# Refining a minibinder against a Spo0A homolog

The target, a stage 0 sporulation protein A homolog from Eubacteriales: MKLRVGICDDEKSVIEILQQCMEQYQMHQDVELEVESFTNGNELLAMNRVNPYHVVLLDVEMPEIDGLEVARRLREDVLDDIFIVFVTSYPKYMQESFAVQPFQFLVKPVQYTFVEKLFQDIIHRYEHSHVTKVIVGTGGEKQLIRIRDIVYMKTVKDKKPVLEYVLSDRTIVGEGTIQQWEEGLQQYAFISPCRGYLVNLKYVVAVERLKLRLVDGTTIPVSRRRVKMVQDLFLEKTMVVMN

The 74-residue starting minibinder: SKAMMFRRLLERIGRWLRENFARYEIVLLEYSPDGNTLKIVIDAVDGDGNEYQITILIDRRRVVISRLVVIQTN

A model of the two together, with the target as the first chain:
């Protein structure tokens, strides 16, 4: 399992302690933490828009933009599945943080046992059925990805059960079948316009006679018998998402 | 709600097509780059064999037809 972790604290010594704790945690667990650290909340917010974090650890008192405001902006990006953790010397901020619904509140000084428990609880939450993220990949190169970041998936010629998972910024090859994902993603706006494809309607901007066009200009074929279903779903699901 | 208004607008368009044409086919559904306009292009044939291309623009914010153009193609 691979998790993207953002650390934001204006004190570099705190960042170093947290990084060290996370390195120690990785050595004892079958998990990879991709850690990026910032001394400015605006920099974390900008990077999160490009490549979203699964977990952020935020100090509350920082210059320019405080951690409560950073967390509020993260929640406004419809990223309510992000784990927000406050790490601060000032326990009085716990009451003010309720509106952003943090996963955890840690008081400095940070000890390894706090970080160990934190990540055990995060991983436990994923295992106990909050399906907004899924694991894809092969063998030891598995990745945890957000379902909403999947643009489409398709079969790979002469390789079963293997799919290409196309995201907004990369492609992942991994195990799976279109049928399994159709069943697993029923509550999400995915459609199969033809055999071997499953497409996230969020990224579809046009439906033509026998093809879909995606935001990035990609076209995907639509089988003749599925055209009516695709048109109906495009009008219904796109309207709901865009309201 | 706007979602209900939009669904009813699509139903009215569908009724109009069925009442005026022997057959028709939606050949394009497309959102404008800003997402505020839905474009619908329809190929239609009336009971006399005349062929038409129908273009409908819907303003999504007001939930109204902002343009309807019918061009005979044969």

The site combines a target strand around Val205 to Val207, the nearby Arg209 and Arg213, and a largely hydrophobic helical face from Gln231 to Met242. The binder's first strand pairs with the target strand, its first helix lies against the helical face, and its acidic side chains meet the arginines. Residues numbered above 200 are the target's, and the rest are the binder's unless stated.

All structures are predicted, and every change in binding is computed from them rather than measured.

## The strand pairing and the helical face

The first variant has asparagine in place of Ser1, phenylalanine in place of Gly14, threonine in place of Val27 and leucine in place of Arg60. Predicted affinity increases, making this the best design so far. Phe14 reaches Leu235, Leu60 rests on Thr238 rather than Met242, and Lys2 picks up Met242. Thr27 still touches Arg209 but loses the backbone hydrogen bond. The added hydrophobic contact plausibly outweighs that loss, though no replacement is isolated.

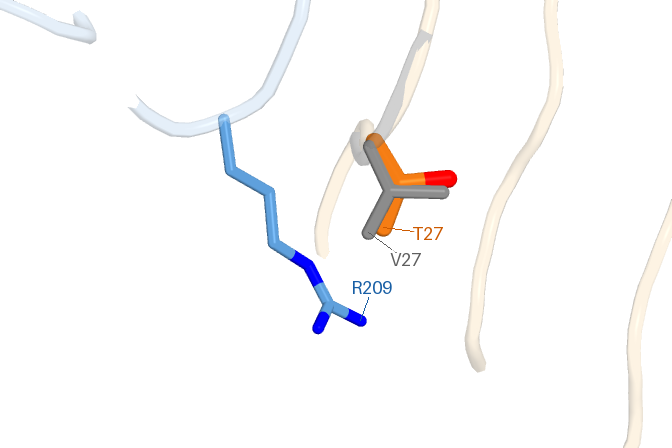
Threonine (orange) in place of Val27 (gray), beside target Arg209 (blue). In every panel, a dashed line is a polar contact in that particular model; the text goes by what most predictions agree on, which may be fewer bonds.

With arginine in place of Glu19, lysine in place of Tyr31 and arginine in place of Gln53, predicted affinity is essentially unchanged, and the replacements are dropped. Neither arginine engages the target. Lys31 keeps the backbone bond to Val205 and contact with Phe234, but loses tyrosine's packing on Val205, Lys237 and Thr238 and its hydrogen bond to Thr238. Leu60 gains Met242, which may compensate.

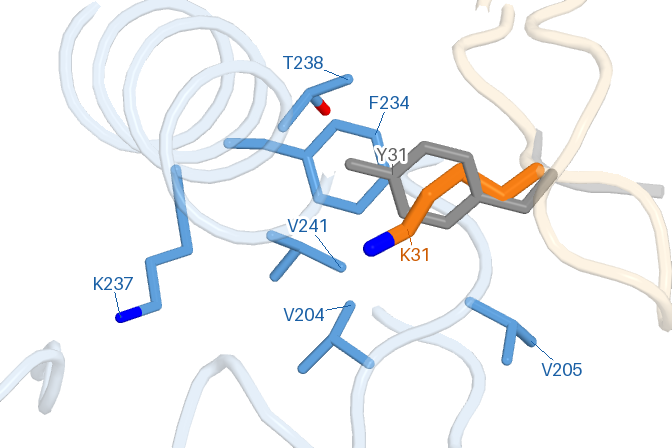
Lysine in place of Tyr31, near target Val205, Phe234 and Thr238.

Glutamine in place of Phe6, methionine in place of Ile26 and glutamate in place of Asp43 are together expected to reduce affinity. Phe6 covers Thr238, Met239 and Met242, whereas glutamine only grazes Leu235. The other two positions retain their contacts, so losing the ring is the likeliest cause.

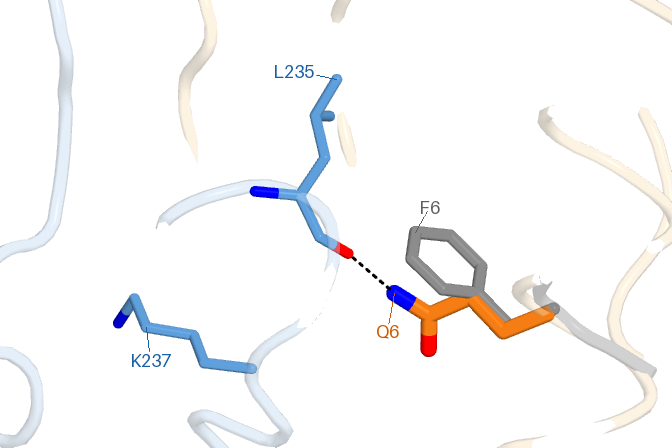
Glutamine in place of Phe6, near target Leu235 and Lys237, with the old binder overlaid on the new pose.

Next come alanine in place of both Leu10 and Glu30, and isoleucine in place of Leu60. The modelled interface deteriorates sharply. No reliable binding arrangement emerges, so blaming the removal of Leu10's contact with Leu235 or Glu30's salt bridge to Arg213 remains conjecture.

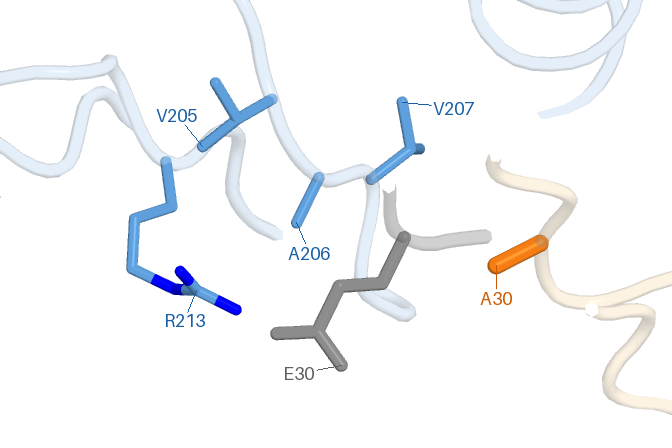
Alanine in place of Glu30, overlaid on the earlier pose near target Ala206 and Arg213.

## In and around the contact surface

A variant with tyrosine in place of Phe21 and isoleucine in place of Thr37 is expected to be a stronger binder, and both replacements carry forward. Neither position steadily touches the target before or after, so the contacts do not explain the gain.

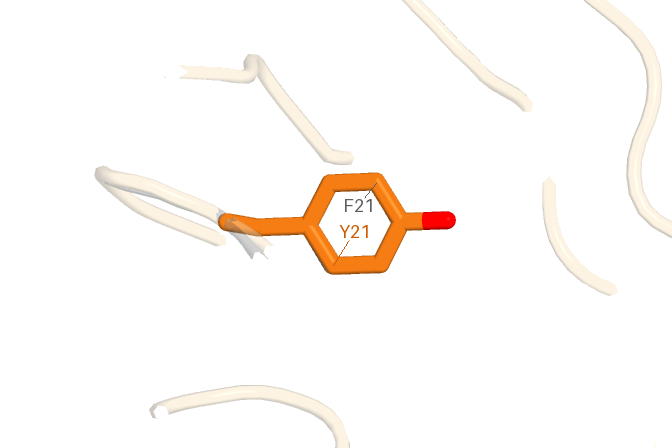
Tyrosine in place of Phe21, with the old binder overlaid on the new pose and no target residue nearby.

With arginine in place of Lys2, glutamine in place of Phe14 and aspartate in place of Glu30, predicted affinity decreases greatly. The contacts change surprisingly little. Arg2 hydrogen-bonds to the backbone of Met242 instead of packing on that residue, Gln14 loses a glancing contact with Leu235, and Asp30 keeps Ala206 and the Arg213 bridge. Poorer geometry from the shorter acid, or less hydrophobic cover, might contribute.

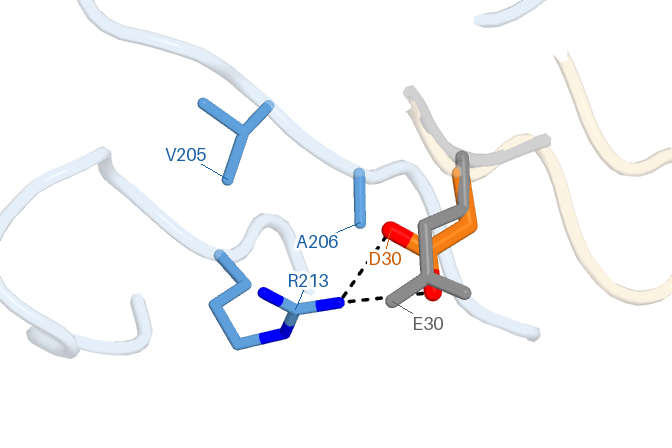
Aspartate in place of Glu30, beside target Val205, Ala206 and Arg213.

Valine in place of Phe6 and arginine in place of Tyr31 give what is expected to be a weaker binder. Val6 no longer reaches Thr238, and Leu10 loses Leu235. Arg31 preserves the hydrogen bonds to Val205 and Thr238 and adds one to Val204's backbone, so thinner packing by the binder helix seems the better explanation.

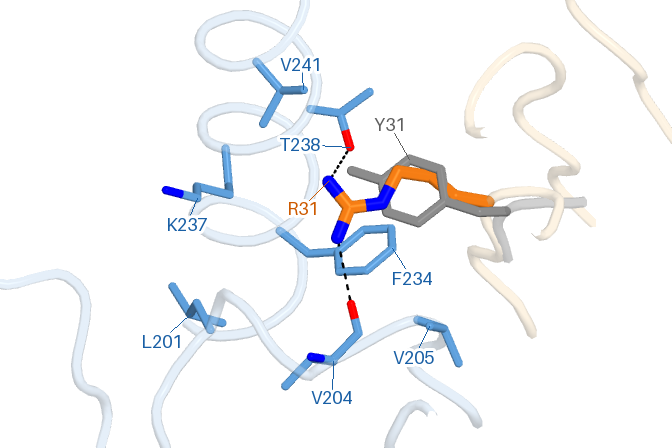
Arginine in place of Tyr31, near target Val204, Val205, Phe234 and Thr238.

Putting methionine in place of Leu10 and glutamate in place of Leu38 is expected to reduce affinity substantially. Met10 still meets Leu235. Glu38 hydrogen-bonds to Thr238, while Tyr31 loses both Thr238 and Lys237. Leu38 sits at the fringe of Phe234 and Leu235, where partly burying a charge is probably costly.

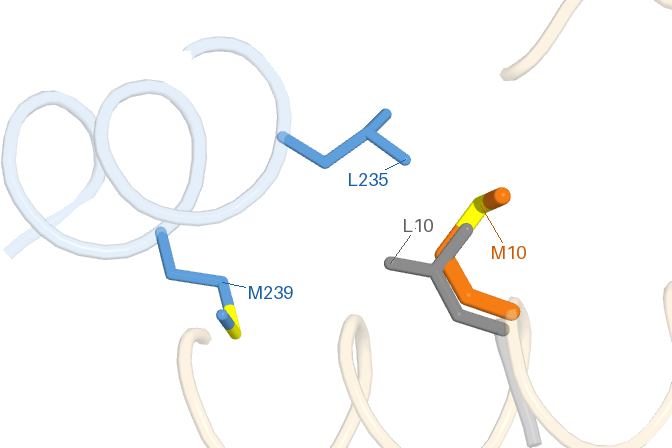
Methionine in place of Leu10, beside target Leu235 and Met239.

Isoleucine in place of both Val41 and Val45 leaves predicted affinity about level, so the valines stay. These second-strand positions make no lasting target contact with either side chain.

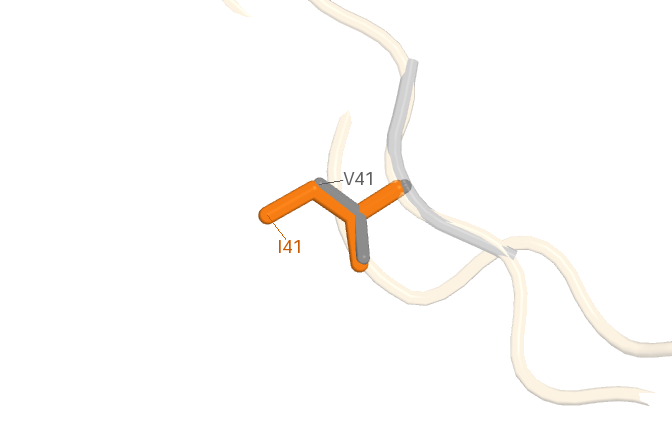
Isoleucine in place of Val41, with no target residue close enough to show.

## The binder helix and its neighboring strand

Now take tryptophan in place of Phe6, with valine in place of both Ile42 and Ile65. The modelled interface improves greatly, and this becomes the best design so far. Trp6 keeps Thr238 and Met239, gives up Met242, and hydrogen-bonds to the backbone of Leu235, which phenylalanine's ring cannot do. Around it, Leu29 gains packing on Val207, Tyr31 on Met242 and Leu60 on Met239, while Lys2, Ala3 and Arg7 lose their methionine contacts. Tryptophan looks responsible, although the valines could act indirectly.

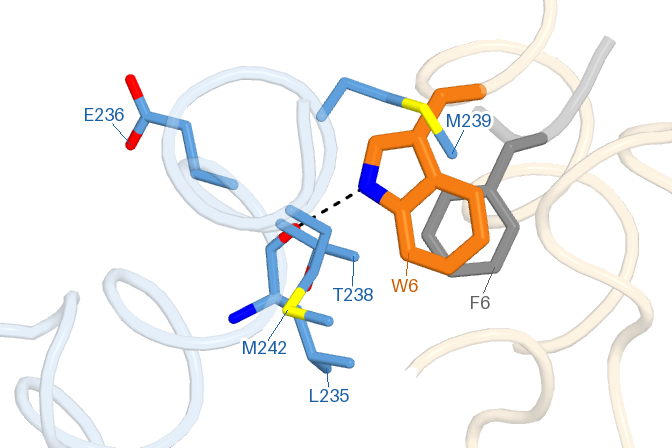
Tryptophan in place of Phe6, among target Leu235, Thr238, Met239 and Met242.

The next variant has valine in place of Leu10, asparagine in place of Ile26, methionine in place of Leu28 and phenylalanine in place of Tyr31. Predicted affinity decreases steeply. Val10 falls short of Leu235, Asn26 keeps only the backbone bond to Gln231, and Phe31 loses Met242 and the Thr238 hydrogen bond. Position 28 stays marginal. Several losses probably add up.

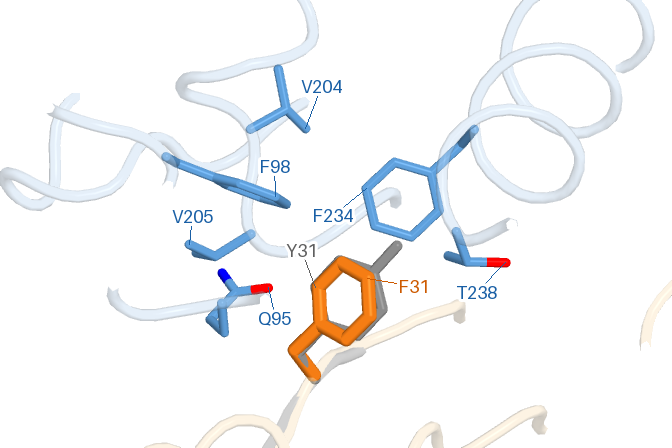
Phenylalanine in place of Tyr31, near target Val205, Phe234 and Thr238, with the old binder overlaid on the new pose.

With phenylalanine in place of Trp6 and leucine in place of Ile26, the modelled interface deteriorates. Leu26 makes the same contacts as isoleucine, but the hydrogen bond to Leu235 disappears and the surrounding packing reverts. Since Val42 and Val65 remain, this strengthens the case for tryptophan.

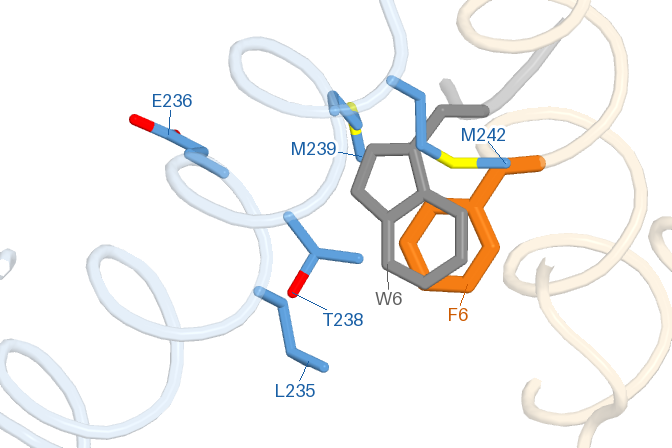
Phenylalanine in place of Trp6, among target Leu235, Thr238, Met239 and Met242.

A variant carrying serine in place of Asn1, phenylalanine in place of Trp6, glycine in place of Phe14 and lysine in place of Tyr31 is expected to be a much weaker binder. Leu235 loses both Trp6's hydrogen bond and Phe14's cover, and Lys31 misses Thr238 and Met242. Lys31 appears earlier in a neutral variant, so suspicion falls more on positions 6 and 14.

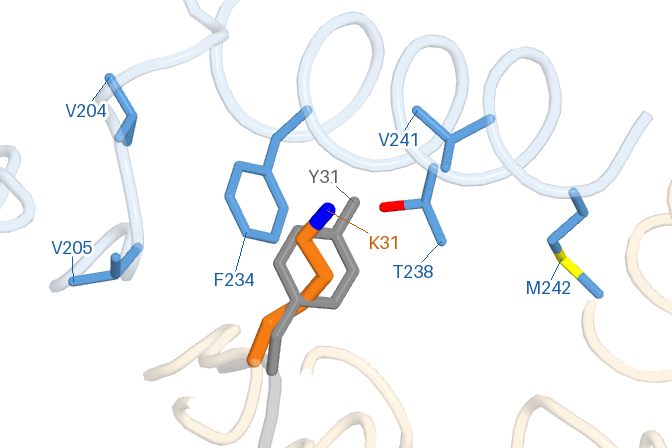
Lysine in place of Tyr31, near target Val205, Phe234, Thr238 and Met242.

## The hydrophobic and charged faces of the sheet

With serine in place of Leu10, leucine in place of Ile26, valine in place of Leu29 and phenylalanine in place of Leu38, predicted affinity decreases sharply. Ser10 loses Leu235. Val29 keeps the backbone bond to Val207 but packs only against Phe234, where leucine also reaches Val207, Gln231 and Leu235. Glu25's bridge to Arg209 goes too. Phe38 adds contact with Phe234, Leu235 and Thr238, apparently without making up for the smaller side chains.

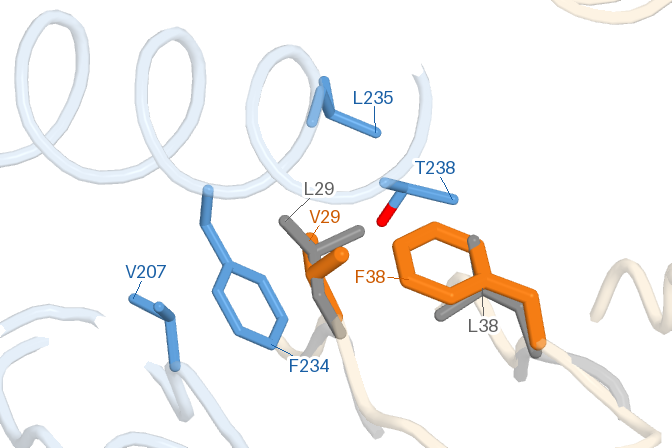
Valine in place of Leu29 and phenylalanine in place of Leu38, near target Val207, Phe234 and Leu235, with the old binder overlaid on the new pose.

Another variant combines isoleucine in place of Leu10, arginine in place of Glu30, phenylalanine in place of Leu38 and asparagine in place of Asp43. The modelled interface deteriorates severely. The salt bridges from positions 30 and 43 vanish, Ile10 only brushes Leu235, and the binder shifts, bringing Lys2 near the target's like-charged Arg73. Trading two acids for an amide and a positive charge probably suits this arginine-bearing edge poorly.

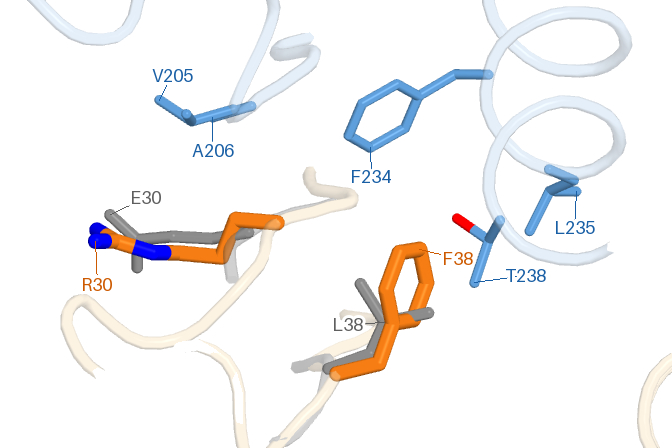
Arginine in place of Glu30 and phenylalanine in place of Leu38, near target Ala206, Phe234 and Leu235, with the old binder overlaid on the new pose.

Lysine in place of Ile26 with phenylalanine in place of Tyr31 is expected to reduce affinity. Lys26 gains Leu235 and a salt bridge to Asp232, while Phe31 again loses Met242 and the Thr238 hydrogen bond. The missing hydroxyl may matter in this setting, but its earlier loss in a neutral variant leaves room for a cost from lysine.

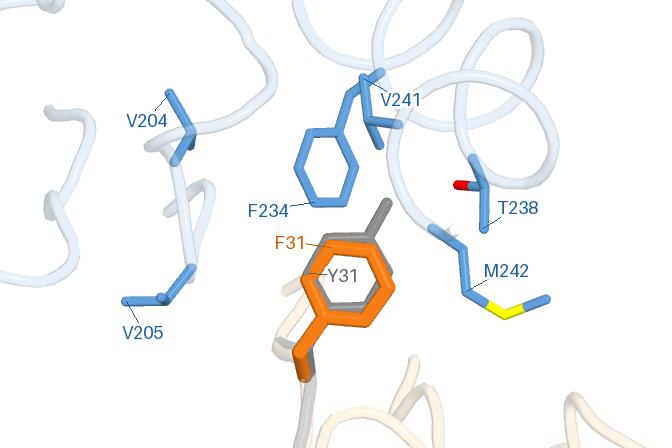
Phenylalanine in place of Tyr31, beside target Val205, Phe234, Thr238 and Met242.

## The whole interface

The best design overall is the variant that introduces Trp6, Val42 and Val65, on top of Asn1, Phe14, Tyr21, Thr27, Ile37 and Leu60. It is expected to be a much stronger binder than the start, and its interface is predicted with confidence.

Its sequence: NKAMMWRRLLERIFRWLRENYARYEITLLEYSPDGNILKIVVDAVDGDGNEYQITILIDLRRVVVSRLVVIQTN

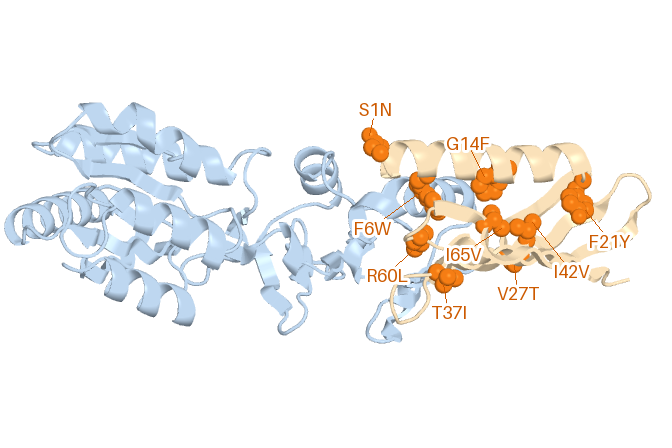
The final complex, with the target pale blue, the binder pale orange and side chains that differ from the start as orange spheres.

The predictions favor a binder that pairs its backbone with target Val207 and Val205 through positions 29 and 31, and covers the target helix with large hydrophobic side chains. Tryptophan at 6 has the best support, offering both packing and a hydrogen bond. Leu10, Phe14 and Leu29 surround Leu235, Ile26 lies on Gln231, and Tyr31 spans Phe234 and Thr238, though that position shows some tolerance. On the charged edge, the predictions favor acids: Glu25 and Asp43 for Arg209, and Glu30 for Arg213.

They disfavor smaller or polar side chains around Leu235, a charge at 38, and removal of those acids. Because every variant carries several replacements, these are patterns across designs rather than isolated effects.